Q: The target is a peroxiredoxin from Porticoccus sp.: MSNKVPSVIFKTRVRGESVGGRSPFIWKDISTEDVFSGKNVVIFSLSAVFTETSSRNHLPDYDAKYEELKSLGVDDVYCLSVSAPFTMLQWAKNLGLKHVKMLPDSHGNFTRLMGMLVKKGPGEVSWRYSAHVVDGEIKQLFAETGMMDDCPDDPFECSDVDTMISYLKK

The starting minibinder is: GESIEELKQRVIAAAREMMKWENPEVHDQMEKIYNVHMKLIMEGFKDKDLILEFFSLYDELEEIKKALQ

Backbone model:
Amino acid sequence: MSNKVPSVIFKTRVRGESVGGRSPFIWKDISTEDVFSGKNVVIFSLSAVFTETSSRNHLPDYDAKYEELKSLGVDDVYCLSVSAPFTMLQWAKNLGLKHVKMLPDSHGNFTRLMGMLVKKGPGEVSWRYSAHVVDGEIKQLFAETGMMDDCPDDPFECSDVDTMISYLKK
Amino acid sequence: GESIEELKQRVIAAAREMMKWENPEVHDQMEKIYNVHMKLIMEGFKDKDLILEFFSLYDELEEIKKALQ
Repeated sequence: MSNKVPSVIFKTRVRGESVGGRSPFIWKDISTEDVFSGKNVVIFSLSAVFTETSSRNHLPDYDAKYEELKSLGVDDVYCLSVSAPFTMLQWAKNLGLKHVKMLPDSHGNFTRLMGMLVKKGPGEVSWRYSAHVVDGEIKQLFAETGMMDDCPDDPFECSDVDTMISYLKK
Repeated sequence: GESIEELKQRVIAAAREMMKWENPEVHDQMEKIYNVHMKLIMEGFKDKDLILEFFSLYDELEEIKKALQ
């Protein structure tokens, strides 16, 4: 069994340089190597952006404790979702994030290969999880229990930032 | 009349449909809708005037989409 993160290309959009008061979106491909190679990384993934749990707790809590994560050796913190790039960027802007980086897994390839892709209605989303990844090797995975398609609940018991910090302090 | 919970579910459903659309021509309008949606999330969907504002902006989005087709 491999403890390495899946090798994928994240096909995402970023805002380009401002011209005439607007910042147009341009395509940007981001590889697994761009995110993980040679780095101590924390990732977390969530089932949907603009939900109460994700917007009030999961994402803001990681952003608020970024400096503590850095002091424990973490180089970058990424938030993943099976969501469109514009939607994730707008969500981050609305939350006033300062530190956490958005990593849209719009096609779901990384999430599927991590074994975390579930069905939700007519579409597919990520199960809620967090992971500590060092130079592409998964050192710890905190996946919420009870993973299932069309889960009627939104469990948030182990993928939170406090659990991650407690783990990193060991 | 619709309960607050029913209105909340309509907002959530409308937002999900909007999130499927990736046309740059509607991004400015989508931003206005996302701003109102975030305010609703943070105040717990209790402000009925804000719910009405969401739907007004969403109706405008639908008109913009028609004009693009």

A: Every structure and outcome here reflects a computed view of the interface rather than a laboratory measurement.

Q: Would you expect the binder mutations E22S and H27V together to loosen its hold?

A: Yes, the predicted hold loosens. In the starting binder, loop residue Glu22 rests against the target's Ala84, and His27 in helix 2 meets its Phe25 and Phe86. The mutant cannot be placed reliably, and neither mutation can be singled out. The start remains the reference, the best design so far.

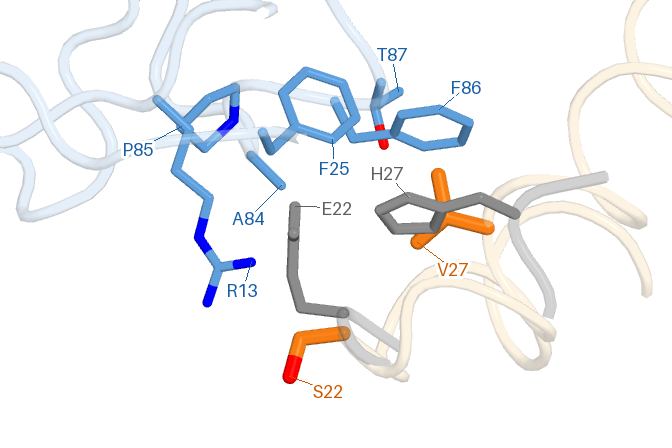
E22S and H27V overlaid on the earlier pose near Phe25, Ala84 and Phe86, with old side chains gray, new ones orange and target residues blue. The close-ups each come from a single predicted structure, whose polar contacts are dashed; the discussion ignores those that don't recur across predictions.

Q: Would E22Q bind less well than the reference?

A: No, it is predicted to bind about as well. Gln22 keeps the contact with target Ala84, suggesting that the charge matters little at this stage. Binder Asp28 loses its salt bridge to target Arg22 at no evident cost. The reference stays.

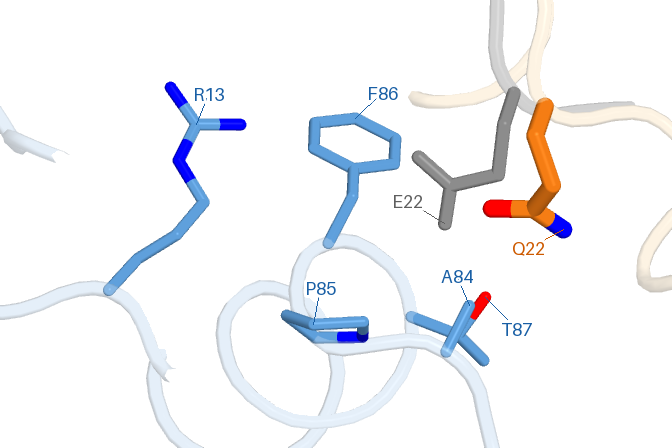
E22Q beside target Arg13 and Ala84.

Q: Is binding stronger or weaker with M19E?

A: Stronger, in the prediction. Met19 in helix 1 lies against target Phe50 and Thr87. Glu19 instead touches Ser83 and Thr87 and hydrogen-bonds to the backbone of Ala84, so this patch seems to reward a polar partner. M19E is carried forward.

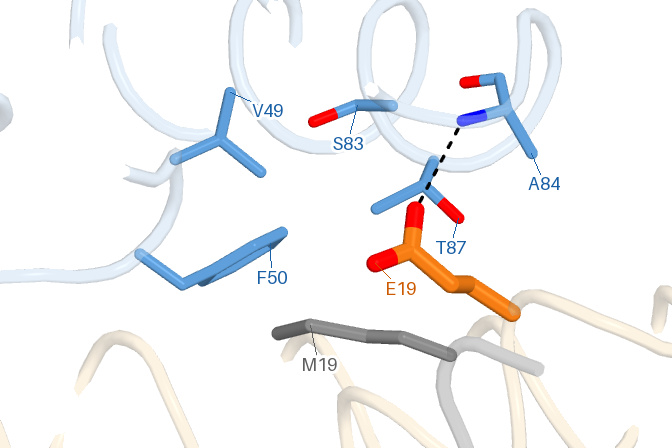
M19E among target Phe50, Ser83, Ala84 and Thr87.

Q: Does M38Y leave binding increased, decreased or unchanged?

A: Predicted binding increases. This helix 2 position keeps target Asn94 and Leu95 as neighbors and trades Phe50 for Trp91, which the broad tyrosine ring may fit well. Meanwhile, binder Ala15 and Arg16 gain contact with Phe50. M38Y joins the reference.

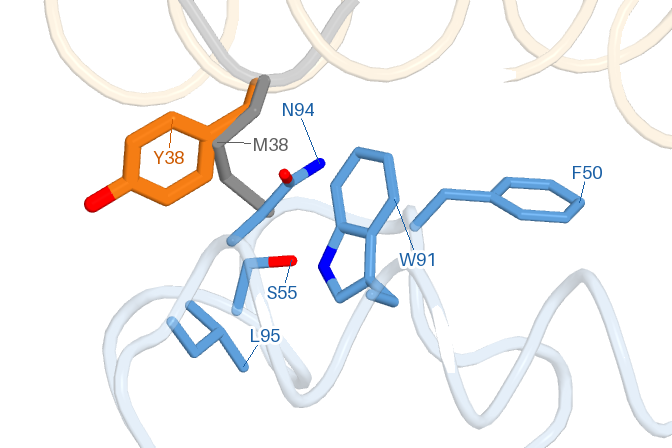
M38Y with target Trp91, Asn94 and Leu95.

Q: Does A15K leave the target more firmly bound?

A: No, far less firmly, as modelled. Lys15 in helix 1 still touches target Phe50, but binder Arg16 loses that contact, and Glu22 comes off target Ala84. The long side chain probably crowds a spot suited to alanine, which stays.

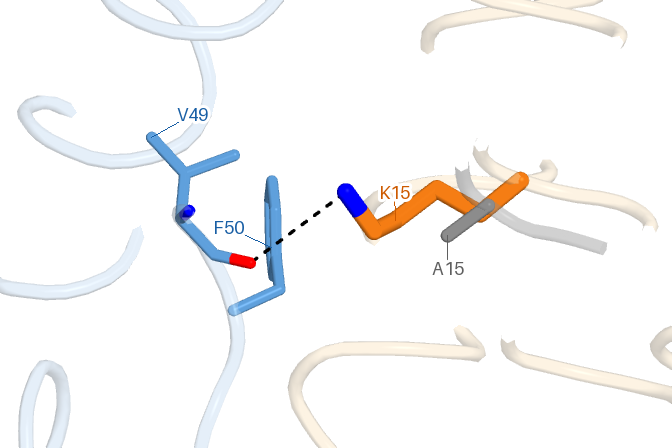
A15K next to target Val49 and Phe50.

Q: What's the likely effect of E31L with Y38S?

A: A large predicted loss in binding. In helix 2, Glu31 touches target Gln90 and forms a salt bridge with Lys93, while Tyr38 covers target Trp91, Asn94 and Leu95. With both charge and ring removed, no dependable bound arrangement emerges, and this mutant alone cannot divide the blame. Neither mutation is kept.

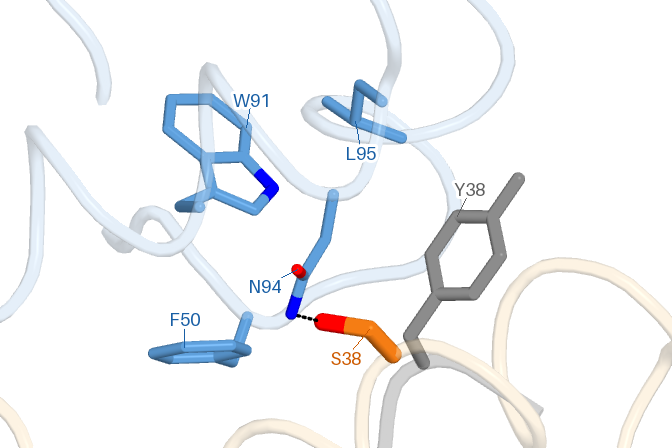
Y38S in the double mutant, near target Trp91, Asn94 and Leu95.

Q: Would you expect Y38S alone to loosen the hold?

A: Yes, the computed hold loosens greatly. Ser38 hydrogen-bonds to target Asn94 but no longer reaches Trp91 or Leu95, and binder Ala15 and Arg16 lose target Phe50. A hydrogen bond apparently cannot replace the nonpolar surface that the ring buries. Tyr38 stays.

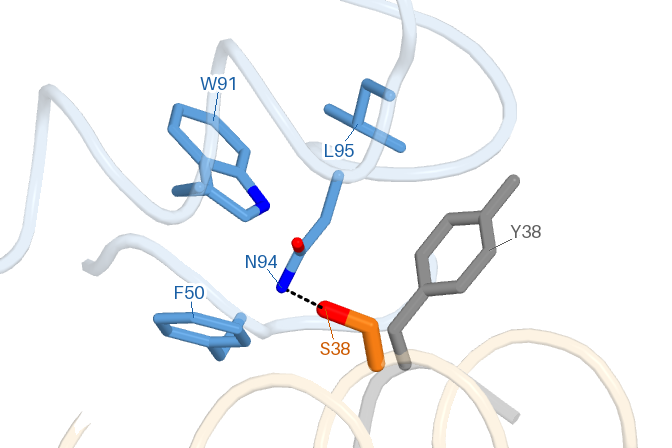
Y38S with target Phe50, Trp91, Asn94 and Leu95.

Q: Would a mutant with E19A and Y34E bind less well?

A: Yes, far less well, by prediction. Ala19 touches target Ala84 but gives up the hydrogen bond that Glu19 now makes to Ser83. Tyr34 in helix 2 lies against target Phe86, Thr87, Gln90 and Trp91 and hydrogen-bonds to Thr87, whereas Glu34 only grazes Phe86. The binder also shifts on the target. Either mutation could be responsible, and both are dropped.

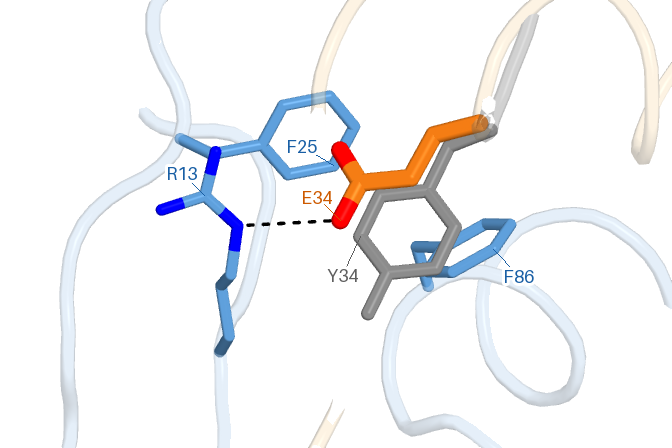
Y34E near target Arg13, Phe25 and Phe86, with the old binder overlaid on the new pose.

Q: Stronger or weaker with H27F?

A: Stronger, as computed. His27 in the reference contacts only target Phe86, while Phe27 also reaches Arg13 and Phe25. A more hydrophobic ring plausibly suits these aromatic neighbors. Binder Glu22 also settles against target Arg13, Trp27 and Pro85. H27F is carried forward.

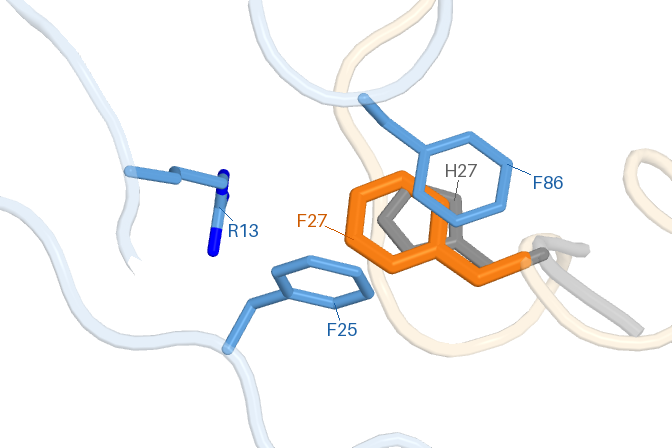
H27F among target Arg13, Phe25 and Phe86.

Q: How would you classify binding after A67S: increased, decreased or unchanged?

A: Essentially unchanged in the prediction. Position 67 sits in helix 3, where neither alanine nor serine makes lasting contact with the target. The reference keeps Ala67.

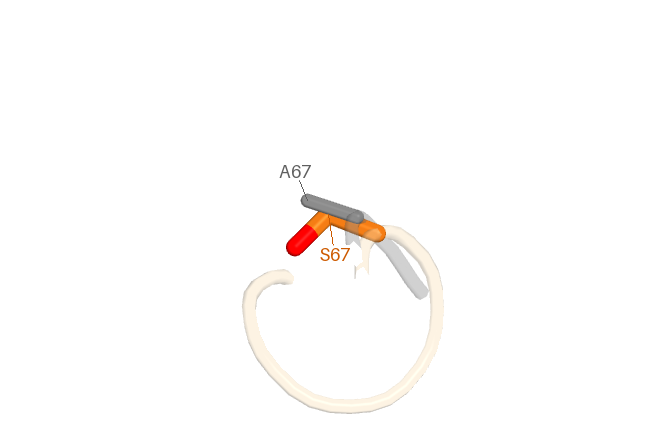
A67S, with no target residue close enough to draw.

Q: Do E25Y and F27H together hold the target more firmly?

A: No, the expected hold is less firm. Binder position 25 in helix 2 has no stable target contact either way. His27 retains target Phe86 but loses Arg13 and Phe25. That undoes the previous gain and is the likelier cause, though E25Y is not tested alone. Both are discarded.

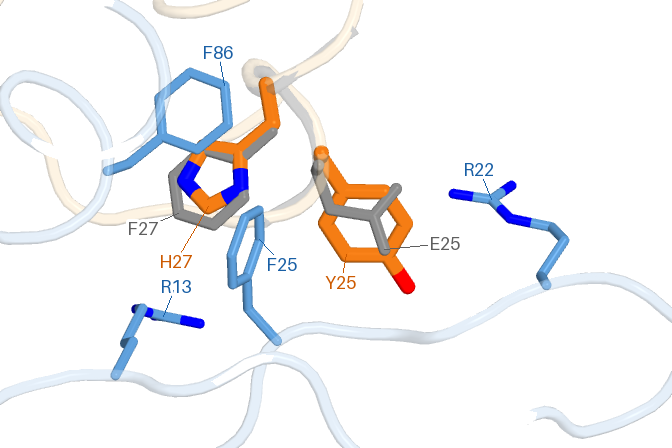
F27H and E25Y with target Arg13, Arg22, Phe25 and Phe86.

Q: What's the likely effect of E22D with H37M?

A: A predicted gain in binding. The shorter Asp22 keeps the salt bridge Glu22 now has with target Arg13, and the contact with Trp27, but lets go of Ala84, Pro85 and the Phe86 backbone. Met37 in helix 2 touches target Phe50 and Trp91, as His37 does. These contacts don't explain the gain or show which mutation earns it. Both enter the reference.

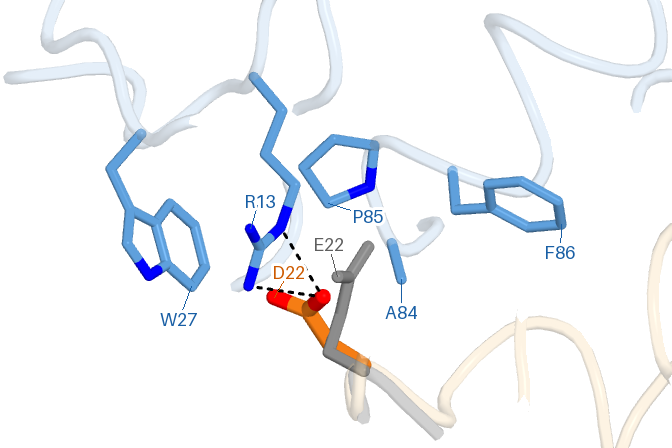
E22D near target Arg13, Trp27 and Pro85.

Q: Would you expect E31L by itself to loosen the hold?

A: Yes, the modelled hold loosens. Leu31 still meets target Gln90 but cannot pair with Lys93, and binder Asn35 loses its hydrogen bond to target Asn94. The salt bridge appears to matter, and Glu31 stays.

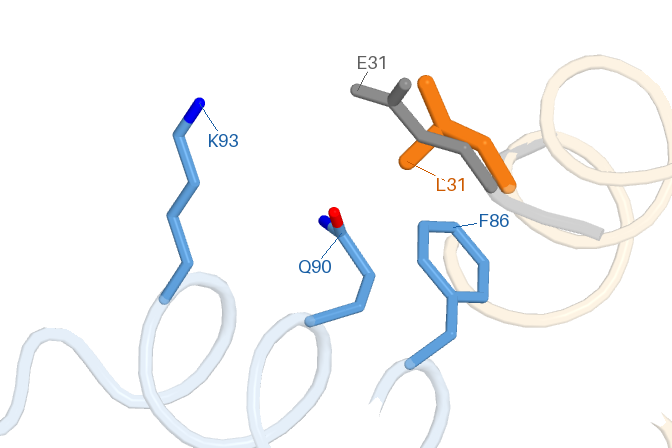
E31L beside target Gln90 and Lys93.

Q: Would I12V bind less well than the reference?

A: No, predicted binding is about equal. Both side chains merely brush target Phe50 from helix 1, so shortening this one presumably removes little from the interface. Ile12 is retained.

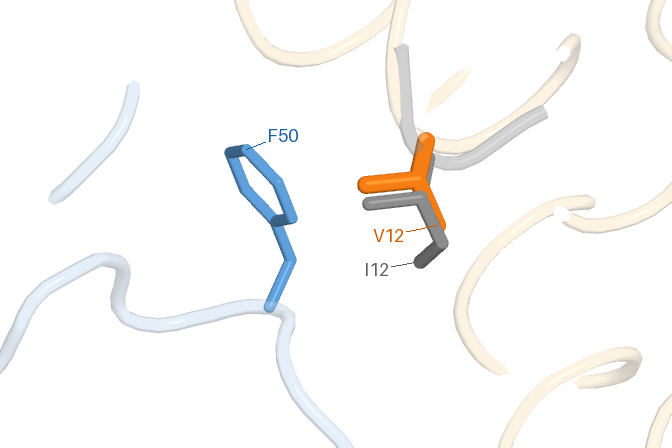
I12V near target Phe50.

Q: Which word fits binding with R16W: stronger or weaker?

A: Weaker, by prediction. Arg16 in helix 1 lies against target Phe50 and Lys120. Trp16 keeps both and adds Ser47, Ala48 and Val125, while binder Met42 loses target Ser55. The contacts don't readily account for the decline, but they show that touching more surface need not help. Arg16 stays.

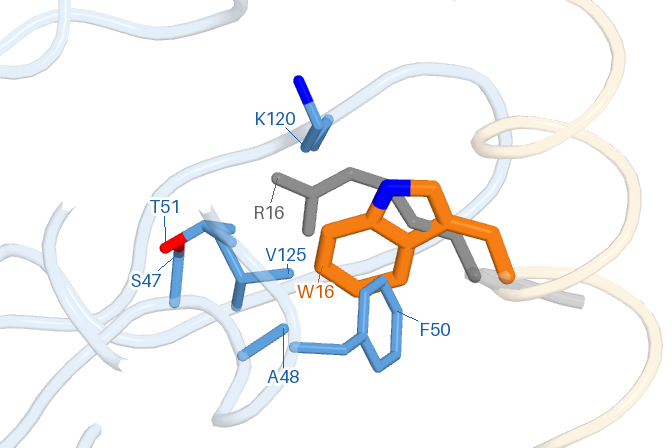
R16W among target Ser47, Ala48, Phe50, Lys120 and Val125.

Q: Is binding increased, decreased or unchanged by D22F?

A: Computed binding decreases. Phe22 rests on target Ala84, Pro85 and Ser106, giving up Trp27 and the salt bridge to Arg13. Binder Phe27 loses contact with that arginine too. The new packing seems not to repay those losses, and Asp22 stays.

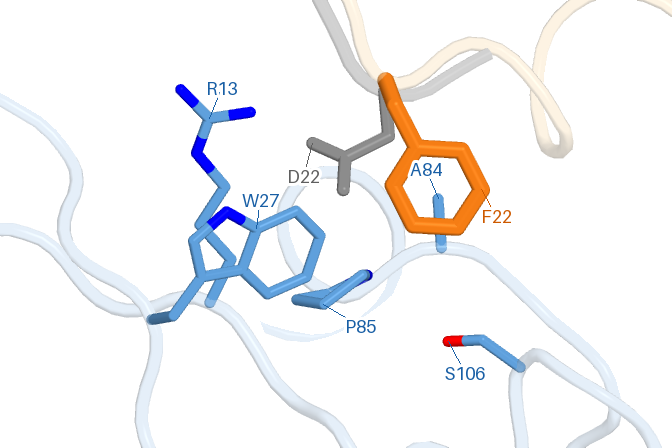
D22F with target Arg13, Trp27, Ala84, Pro85 and Ser106.

Q: Which design is best overall?

A: The one carrying M19E, E22D, H27F, H37M and M38Y. It is predicted to bind far better than the start, with a confidently modelled interface. Its sequence is: GESIEELKQRVIAAAREMEKWDNPEVFDQMEKIYNVMYKLIMEGFKDKDLILEFFSLYDELEEIKKALQ

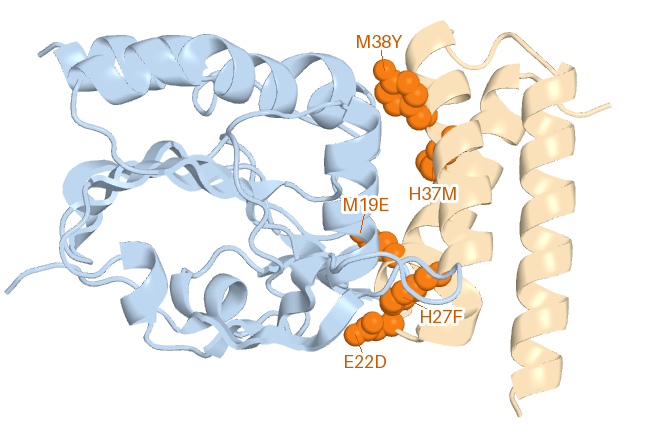
The final complex, with the target pale blue, the binder pale orange and side chains that differ from the start as orange spheres.

Q: What does this target want from a binder?

A: The predictions favor large aromatic and hydrophobic side chains along helix 2. Binder Phe27 suits target Phe25 and Phe86, and binder Tyr38 suits target Trp91 and Leu95. The binder's Tyr34, Met37 and Ile41 also gather around that tryptophan, though their individual contributions are not isolated.

Around this core, they favor acidic residues with specific partners: binder Glu19 for target Ser83 and the Ala84 backbone, binder Asp22 for target Arg13, and binder Glu31 for target Lys93. Beside target Phe50, they prefer a small residue at binder position 15.

They disfavor lysine at binder position 15, tryptophan at 16, histidine at 27, serine at 38, and hydrophobic replacements for the acids at 22 and 31. Conservative mutations at 12 and 67, at the edge of the interface or away from it, make little predicted difference.